Scientist: What surface does this antibody Fv cover on the TRAM domain of Chloroflexus aurantiacus RimO, the ribosomal protein uS12 methylthiotransferase?

Target: QRWVGRTIKVLIEGNGTADDGSALSIGRSFRDAPEIDGQVFVWGNYPAGTMIPVQVTQATAYDLWGEALS

Starting design: VH: QVQLVQSGAEVKKPGASVKVSCKGSGYTSTVQIIHWVRQAPGQRLEWIGEIFMIFGTAKYNQKFKGRVTLTVDISASTAYMELSSLRSEDTAVYYCAREIIRRSGLSFFIWGQGTLVTVSS VL: DVVMTQSPLSLPVTPGEPASISCRSSQSLLDGNQNSNLNWYLQKPGQSPQLLIYGVSNRASGVPDRFSGSGSGTDFTLKISRVEAEDVGVYYCMQLLHSPATFGQGTKVEIK

Structure prediction before any mutation:
């Protein structure tokens, strides 16, 4: 929960779709949050290899979920 | 539409290992997380771990760390759970479950039929 | 671990009567979007668990409207307005917000 509301930099590793058809990108935190050791799920379709700022909207112990900042 | 079919019942001796398979079908999404849960007689449902199918990255309940290995065969749409150093208290029905992921963040499980593993001497 | 506590653990009912099952979590199930992440599953005799309600109050496809859920945070209730014979089985509450995922003890609903 302490990550919710924060903005982190996410390196996008791939993308696909969730079960409701929503576009979903998968990545991991880049350097500014090294204690995050799980996946970061970002709603939307972003190219693999890109670094984007993501506002965290939901957290579990190992995974974060968020929205990209334009 | 999403269906999970598990391998058949197993009888094992203490100290052995068991490997249960879970084959999925009917998926329209590409992001897939498979969970494993067991239910021993008279006990709570107990979460074992999860695996992210595309990367094969697994997370484990600390209770089972060191005895459980989760793997995938992406080309076969199949997840596996291997439990080693079996004891009589590992006798349980083992379920795989697929987490249904939606933008609301309100996910839920669709369950396989279960696999009975009996550990007896 | 988040402890999920159900009450009652055994619930004999007469067909046509209402039934109510309580679930309490040891930690809040509110997520960052202010949604409570509490699901209900029904395990009918001889079957695997099936989704009944997700996110406290959302009925899964095909679930009759006699089933309803309510609550927030740590206290949740499943209600069956009129129990039918097909509703027998064990009802579980479950959370996936906190690792590890945890389940209630189950409430066995049976016809008396």
């Amino acid at each position: 929960q302490r990550w919710v509301g924060r903005t982190i930099k996410v390196l996008i590793e791939g993308n696909g779709t969730a079960d409701d058809g929503s576009a979903l990108s998968i990545g991991r935190s880049f350097r500014d949050a090294p204690e995050i050791d799980g996946q970061v799920f970002v709603w939307g379709n972003y190219p693999a290899g890109t670094m984007i700022p993501v506002q965290v909207t939901q957290a579990t112990a190992y995974d974060l979920w968020g929205e990209a900042l334009s | 539409q999403v269906q999970l079919v598990q391998s058949g019942a197993e009888v094992k001796k203490p100290g052995a290992s068991v490997k249960v398979s879970c084959k999925g079908s009917g998926y329209t999404s590409t992001v897939q997380i498979i969970h494993w849960v067991r239910q021993a007689p008279g006990q709570r449902l107990e979460w074992i771990g999860e695996i992210f199918m595309i990367f094969g990255t697994a997370k484990y309940n600390q209770k089972f760390k060191g005895r459980v290995t989760l793997t995938v065969d992406i080309s076969a749409s199949t997840a596996y759970m291997e439990l080693s150093s079996l004891r009589s208290e590992d006798t349980a029905v083992y379920y795989c479950a697929r987490e249904i992921i939606r933008r609301s963040g309100l996910s839920f499980f669709i369950w396989g039929q279960g696999t009975l593993v009996t550990v007896s001497s | 671990d988040v402890v999920m506590t159900q009450s009652p653990l055994s619930l004999p009912v007469t067909p046509g009567e209402p039934a109510s099952i309580s679930c309490r979590s040891s930690q809040s199930l509110l997520d960052g979007n202010q949604n409570s992440n509490l699901n209900w599953y029904l395990q009918k005799p001889g079957q695997s668990p099936q989704l009944l309600i997700y996110g406290v109050s959302n009925r899964a496809s095909g679930v009759p409207d006699r089933f309803s859920g309510s609550g927030s945070g740590t206290d949740f209730t499943l209600k069956i307005s009129r129990v039918e014979a097909e509703d027998v089985g064990v009802y579980y509450c479950m959370q996936l917000l906190h690792s590890p995922a945890t389940f209630g003890q189950g409430t066995k609903v049976e016809i008396k």

Colleague: A face of strands bearing aliphatic and aromatic side chains, bordered by acidic loops. All structures and effects here come from computation, not experiment. Binder residues carry H: or L: for heavy or light chain, target residues have no prefix, and numbering is sequential along each chain.

Scientist: H:M53 in CDR-H2 has no lasting target contact. Which way, if any, does H:M53P move binding?

Colleague: Predicted binding stays put. Proline makes no lasting contact either, while H:S29 trades A18 and D19 for a backbone hydrogen bond with T17.

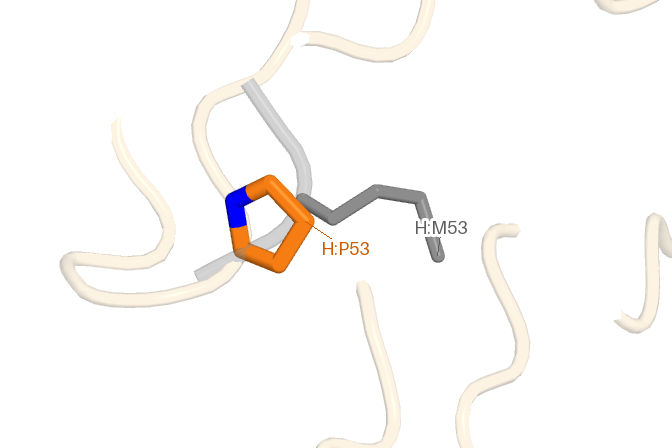
H:M53P, old side chain gray and new orange, with no target residue (blue in close-ups) near enough to draw. Only one of the repeated predictions is pictured each time, with dashes for its possible hydrogen bonds; the text goes by what most predictions agree on, which may be fewer bonds.

Scientist: H:R102 in CDR-H3 rests against D20. Does H:R102H make the binder stickier?

Colleague: No, far less sticky in the prediction. No reliable pose emerges, but shorter, mostly neutral histidine plausibly suits this acidic loop poorly.

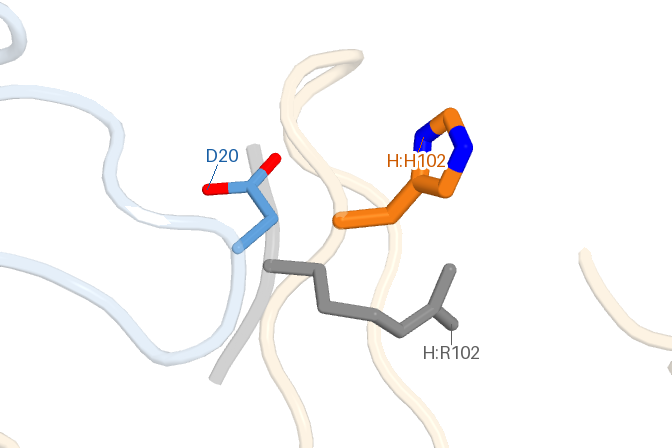
H:R102H with target D20.

Scientist: H:T30 in CDR-H1 hydrogen-bonds with T17. Would skipping H:T30S mean missing a better binder?

Colleague: No, it is predicted to bind about the same. Serine only grazes T17 and H:S29 loses its hydrogen bond to D19, so those bonds seem dispensable here.

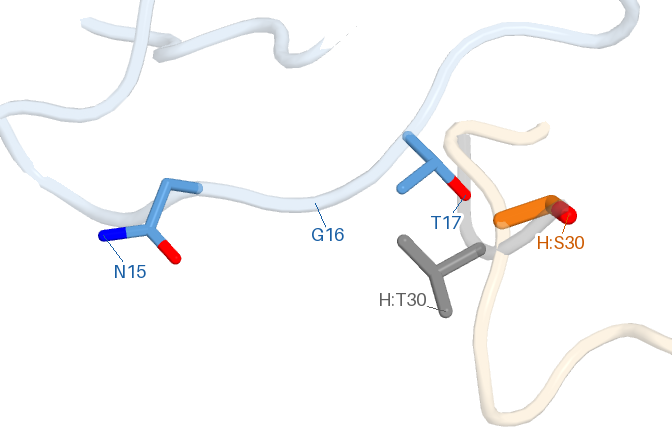
H:T30S with target N15, G16 and T17.

Scientist: H:V31 in CDR-H1 touches L24 and bonds to T17's backbone; L:L96 in CDR-L3 grazes T60. Does the H:V31I + L:L96M variant bind more tightly?

Colleague: No, modelled binding is essentially unchanged. Isoleucine adds G16 and I26, methionine brushes Y62, and L:N33 bonds to Q58, all without evident benefit.

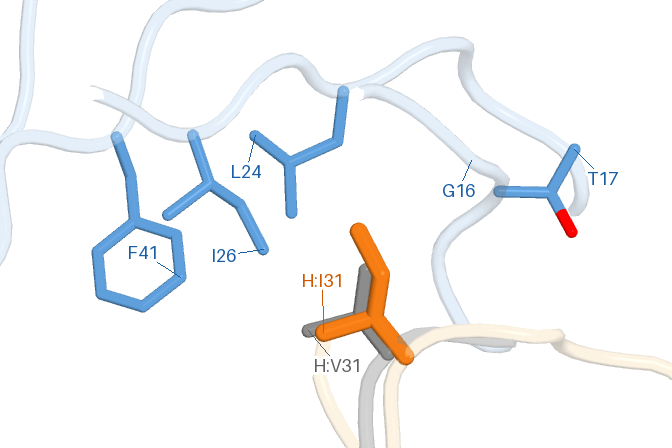
H:V31I with target G16, T17, L24 and I26.

Scientist: H:R102 meets D20, and the backbone of L:L30 in CDR-L1 bonds to Q1. Does H:R102H + L:L30Q weaken binding?

Colleague: Yes, the predicted loss is large, again with no trustworthy pose. The histidine mutation probably suffices, given its effect alone.

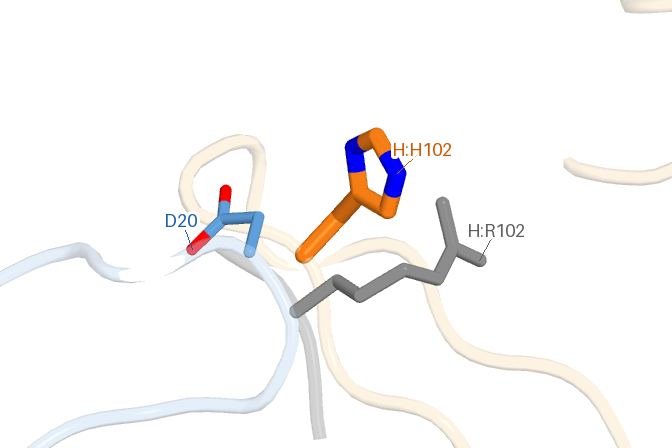
H:R102H with target D20.

Scientist: H:F52 in CDR-H2 lies against F41. In what direction does H:F52L move binding?

Colleague: Upward in the prediction, making this the best design so far. Leucine touches I26, Q39 and F41, H:V31 and H:I33 reach F41, and H:T57 hydrogen-bonds to Q39. A smaller hydrophobic side chain may let its neighbours settle closer.

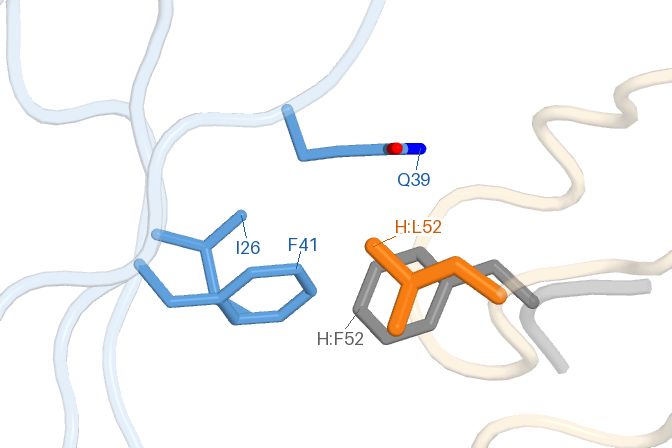
H:F52L with target I26, Q39 and F41.

Scientist: H:V31 now contacts G16, T17, L24, I26 and F41, while H:E50 in CDR-H2 sits near the like-charged D63. Is H:V31K + H:E50M stickier?

Colleague: No, it is computed to be much less sticky. Methionine meets Y62, but lysine loses G16 and T17, and the H:S29 and H:T30 contacts erode. Placing a charge on a hydrophobic patch may outweigh any relief of repulsion, though neither mutation is isolated.

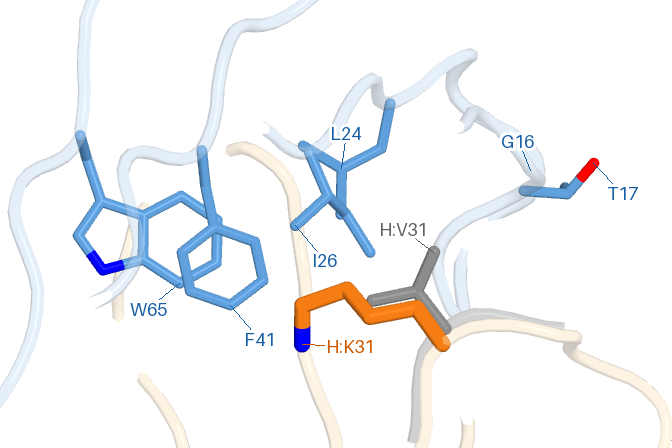
H:V31K with target T17, L24, I26 and F41.

Scientist: L:S99 in CDR-L3 touches A61 and Y62, hydrogen-bonding to the latter. Would I miss a better binder by dropping L:S99A?

Colleague: No, expected binding is about the same. Alanine still touches both, suggesting the hydroxyl adds little.

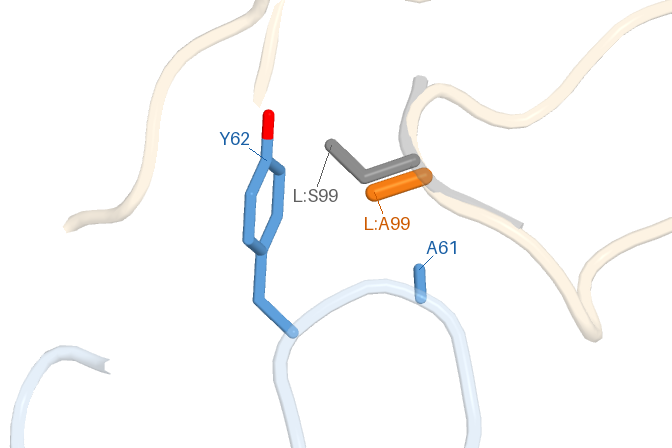
L:S99A with target A61 and Y62.

Scientist: H:R98 in CDR-H3 forms a salt bridge with D19, and L:L30 now just brushes Q1. Does H:R98N + L:L30M bind more tightly than the best design so far?

Colleague: No, predicted binding hardly changes. Neither new residue holds the target. A new hydrogen bond from framework H:W47 to Y62 may help offset the lost bridge.

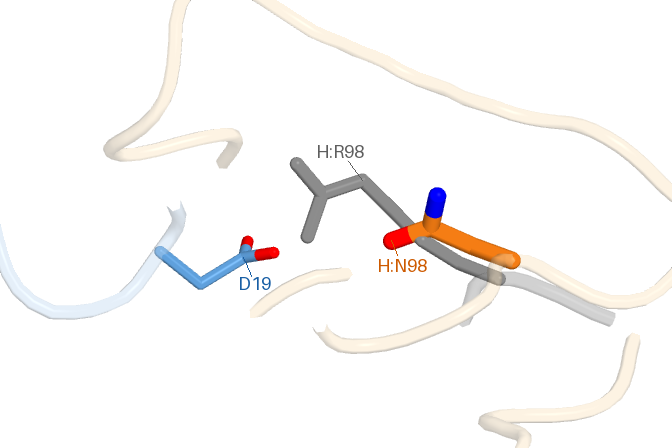
H:R98N with target D19.

Scientist: H:S107 in CDR-H3 has no stable contact with the target. Does H:S107F weaken binding?

Colleague: No, it strengthens predicted binding and is carried forward with H:F52L. The ring lies against T60 and W65, probably covering surface that serine cannot reach, and H:R103 gains S22.

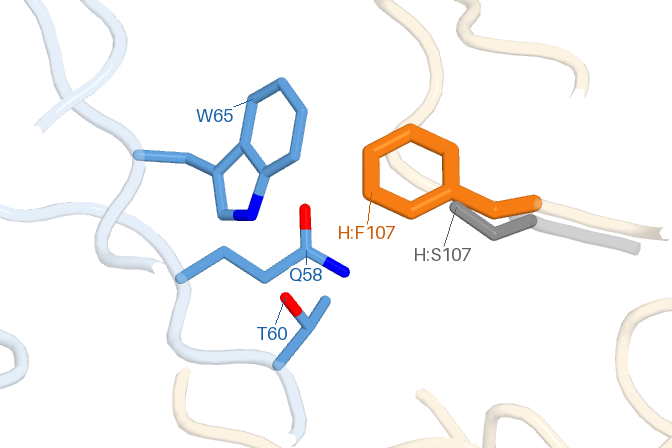
H:S107F with target Q58, T60 and W65.

Scientist: L:G32 in CDR-L1 grazes V4, and L:L97 in CDR-L3 pairs backbones with A61. Where does L:G32E + L:L97D move binding?

Colleague: Nowhere much, by the prediction. Glutamate finds no steady partner, and aspartate only skims A59, T60 and A61. This edge appears tolerant.

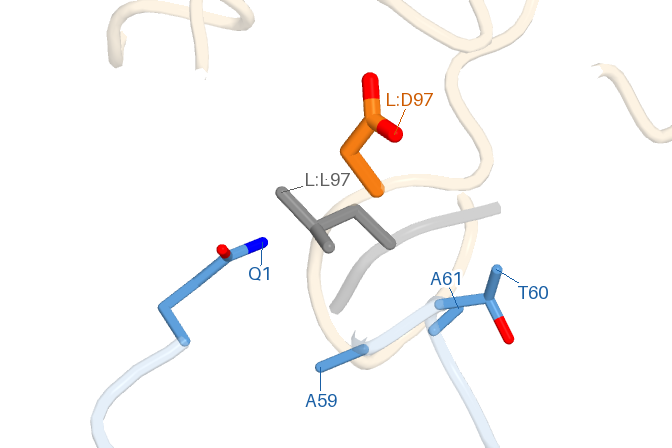
L:L97D with target A59, T60 and A61.

Scientist: With H:F107 in place, L:S99 touches only Y62. Does L:S99A make this version stickier?

Colleague: No, about equally sticky as modelled. Alanine keeps that contact, so either small residue seems to serve.

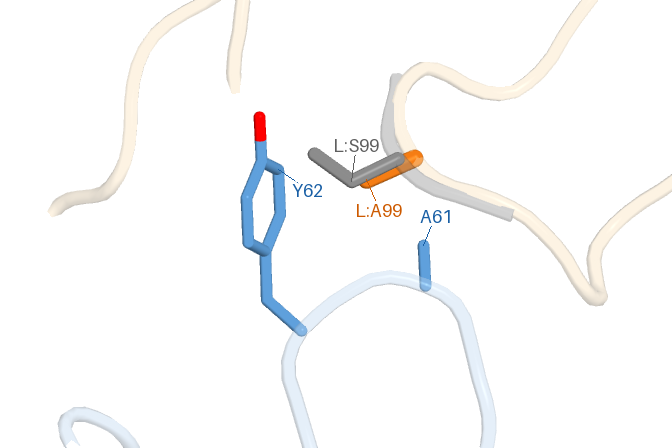
L:S99A with target A61 and Y62.

Scientist: H:L52 sits against I26, Q39 and F41. Would leaving out H:L52H forfeit a better binder?

Colleague: No, drop it; predicted binding declines. Histidine hydrogen-bonds to D63 but loses I26, and bonds to the A61 and Y62 backbones disappear elsewhere. A polar bond apparently cannot replace leucine's hydrophobic fit.

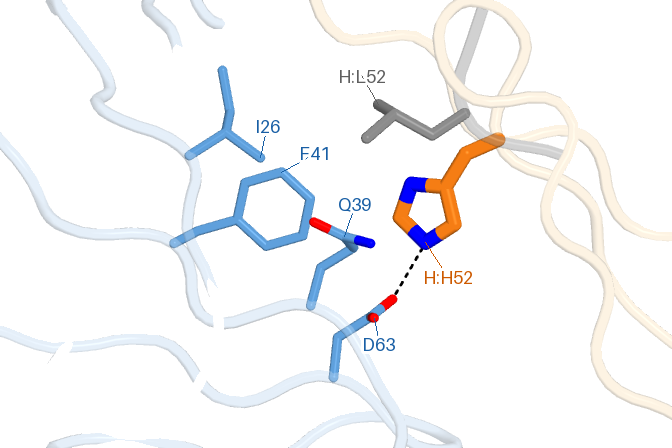
H:L52H with target I26, Q39, F41 and D63.

Scientist: H:R98 pairs with D19. H:I101, also in CDR-H3, touches A18, W43 and W65 and holds D19 through its backbone. Does H:R98D + H:I101F bind more tightly?

Colleague: No, computed binding is weaker. Aspartate puts negative charge beside D19, while phenylalanine gains L24 but loses W43 and the D19 hydrogen bonds. Either could be responsible.

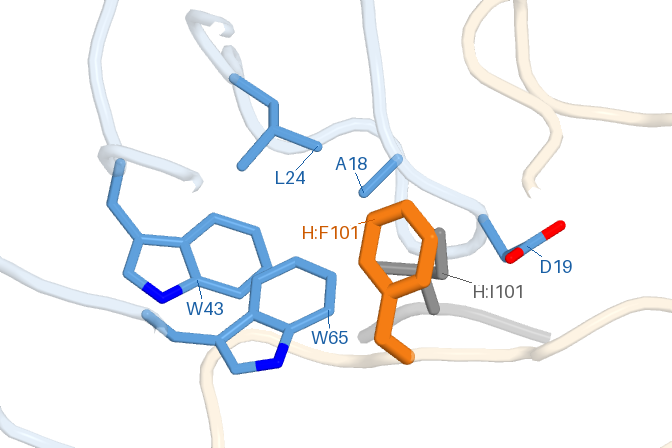
H:I101F with target A18, D19, L24, W43 and W65.

Scientist: H:E99 in CDR-H3 lightly touches D19 and W65. Does H:E99L weaken binding?

Colleague: No, predicted binding looks unaffected. Leucine merely brushes D19, consistent with a marginal role for this side chain.

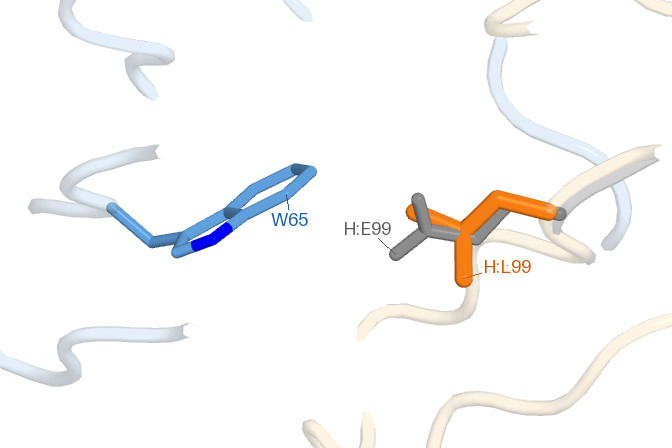
H:E99L with target W65.

Scientist: H:E99 has those same faint contacts, and L:L96 now pairs backbones with A61. Which way does H:E99G + L:L96Y shift binding?

Colleague: It stays level in the prediction. Glycine grazes D19. Tyrosine keeps the backbone bond and leans on T60 and A61, but the extra contact brings the pair no clear gain.

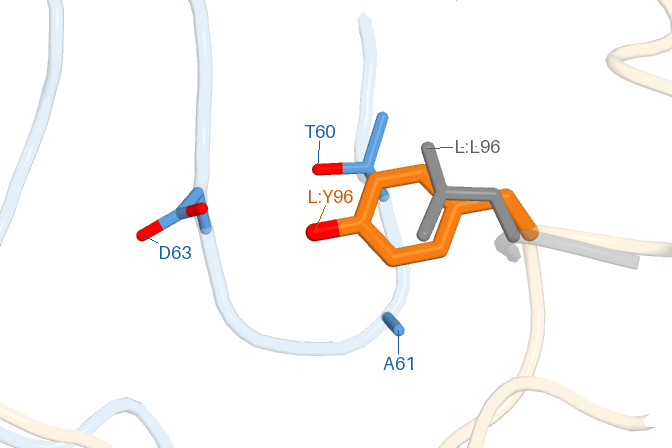
L:L96Y with target T60, A61 and D63.

Scientist: H:I101 nestles among A18, W43 and W65 while bonding to D19. Does H:I101Y make the binder stickier?

Colleague: No, it is predicted to be far less sticky. Tyrosine keeps both tryptophans and reaches Q58, but loses A18 and the D19 bonds, and CDR-H1 loosens at T17. As with phenylalanine, a bulky ring probably displaces the backbone from D19.

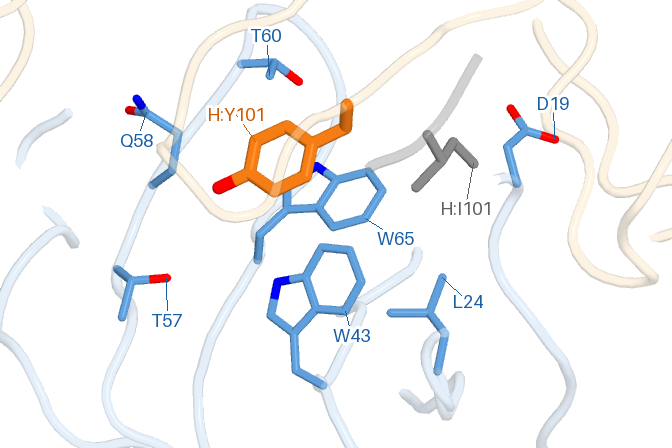
H:I101Y with target D19, W43, Q58 and W65.

Scientist: L:S99 contacts Y62, and L:A101, also in CDR-L3, scarcely reaches A61. Would dropping L:S99A + L:A101P mean missing a better binder?

Colleague: Yes, keep it; it is predicted to bind better. Alanine touches A61 and Y62 and proline rests on A61, although H:K59 loses its D63 salt bridge and its bond to Y62's backbone. Since L:S99A alone changes little, proline probably supplies the gain, perhaps by stiffening the loop, but it may need the alanine.

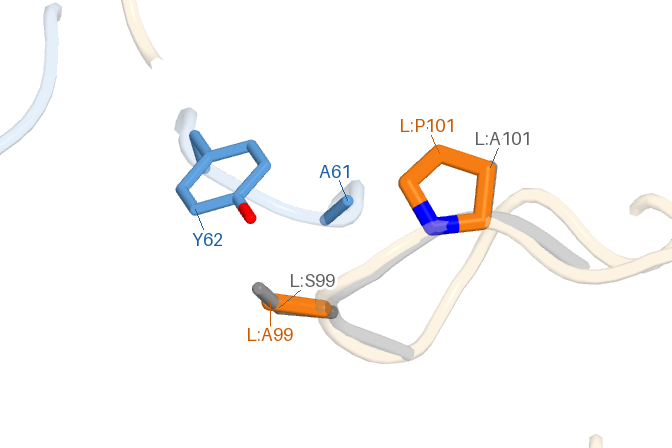
L:S99A + L:A101P with target A61 and Y62.

Scientist: Which design is best overall?

Colleague: The one carrying H:F52L + H:S107F + L:S99A + L:A101P. Its predicted binding is far better than the starting design's, and its interface is modelled with confidence.

Final design: VH: QVQLVQSGAEVKKPGASVKVSCKGSGYTSTVQIIHWVRQAPGQRLEWIGEILMIFGTAKYNQKFKGRVTLTVDISASTAYMELSSLRSEDTAVYYCAREIIRRSGLFFFIWGQGTLVTVSS VL: DVVMTQSPLSLPVTPGEPASISCRSSQSLLDGNQNSNLNWYLQKPGQSPQLLIYGVSNRASGVPDRFSGSGSGTDFTLKISRVEAEDVGVYYCMQLLHAPPTFGQGTKVEIK

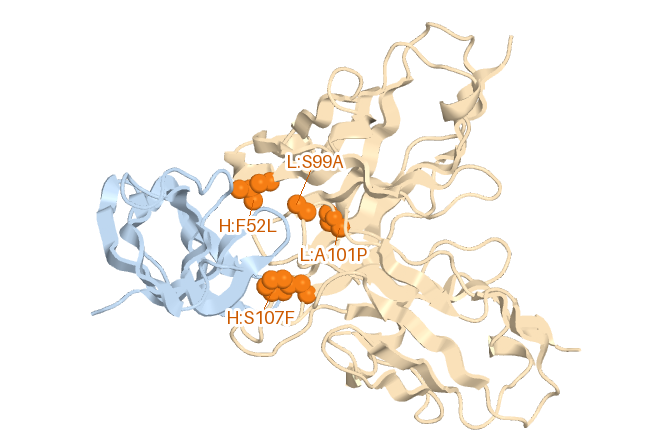
The whole final complex, target pale blue and binder pale orange, with side chains that differ from the start as orange spheres.

Scientist: So what does this target want from a binder?

Colleague: The predictions favor hydrophobic side chains sized to their sites on the strands: valine or isoleucine at H:31 over L24 and I26, leucine at H:52 against I26 and F41, isoleucine at H:101 by W43 and W65, and phenylalanine at H:107 over T60 and W65. Around these, they favor arginine at H:102 beside D20, backbone hydrogen bonds from H:V31 to T17 and H:I101 to D19, and L:P101 with L:A99 at the A61–Y62 loop.

Extra contacts alone promise little, and the salt bridges from H:R98 and H:K59 appear expendable when other contacts form. The predictions argue against histidine at H:52 or H:102 and aromatic rings at H:101. Lysine at H:31 and aspartate at H:98 are also suspect, though each appears only alongside another mutation.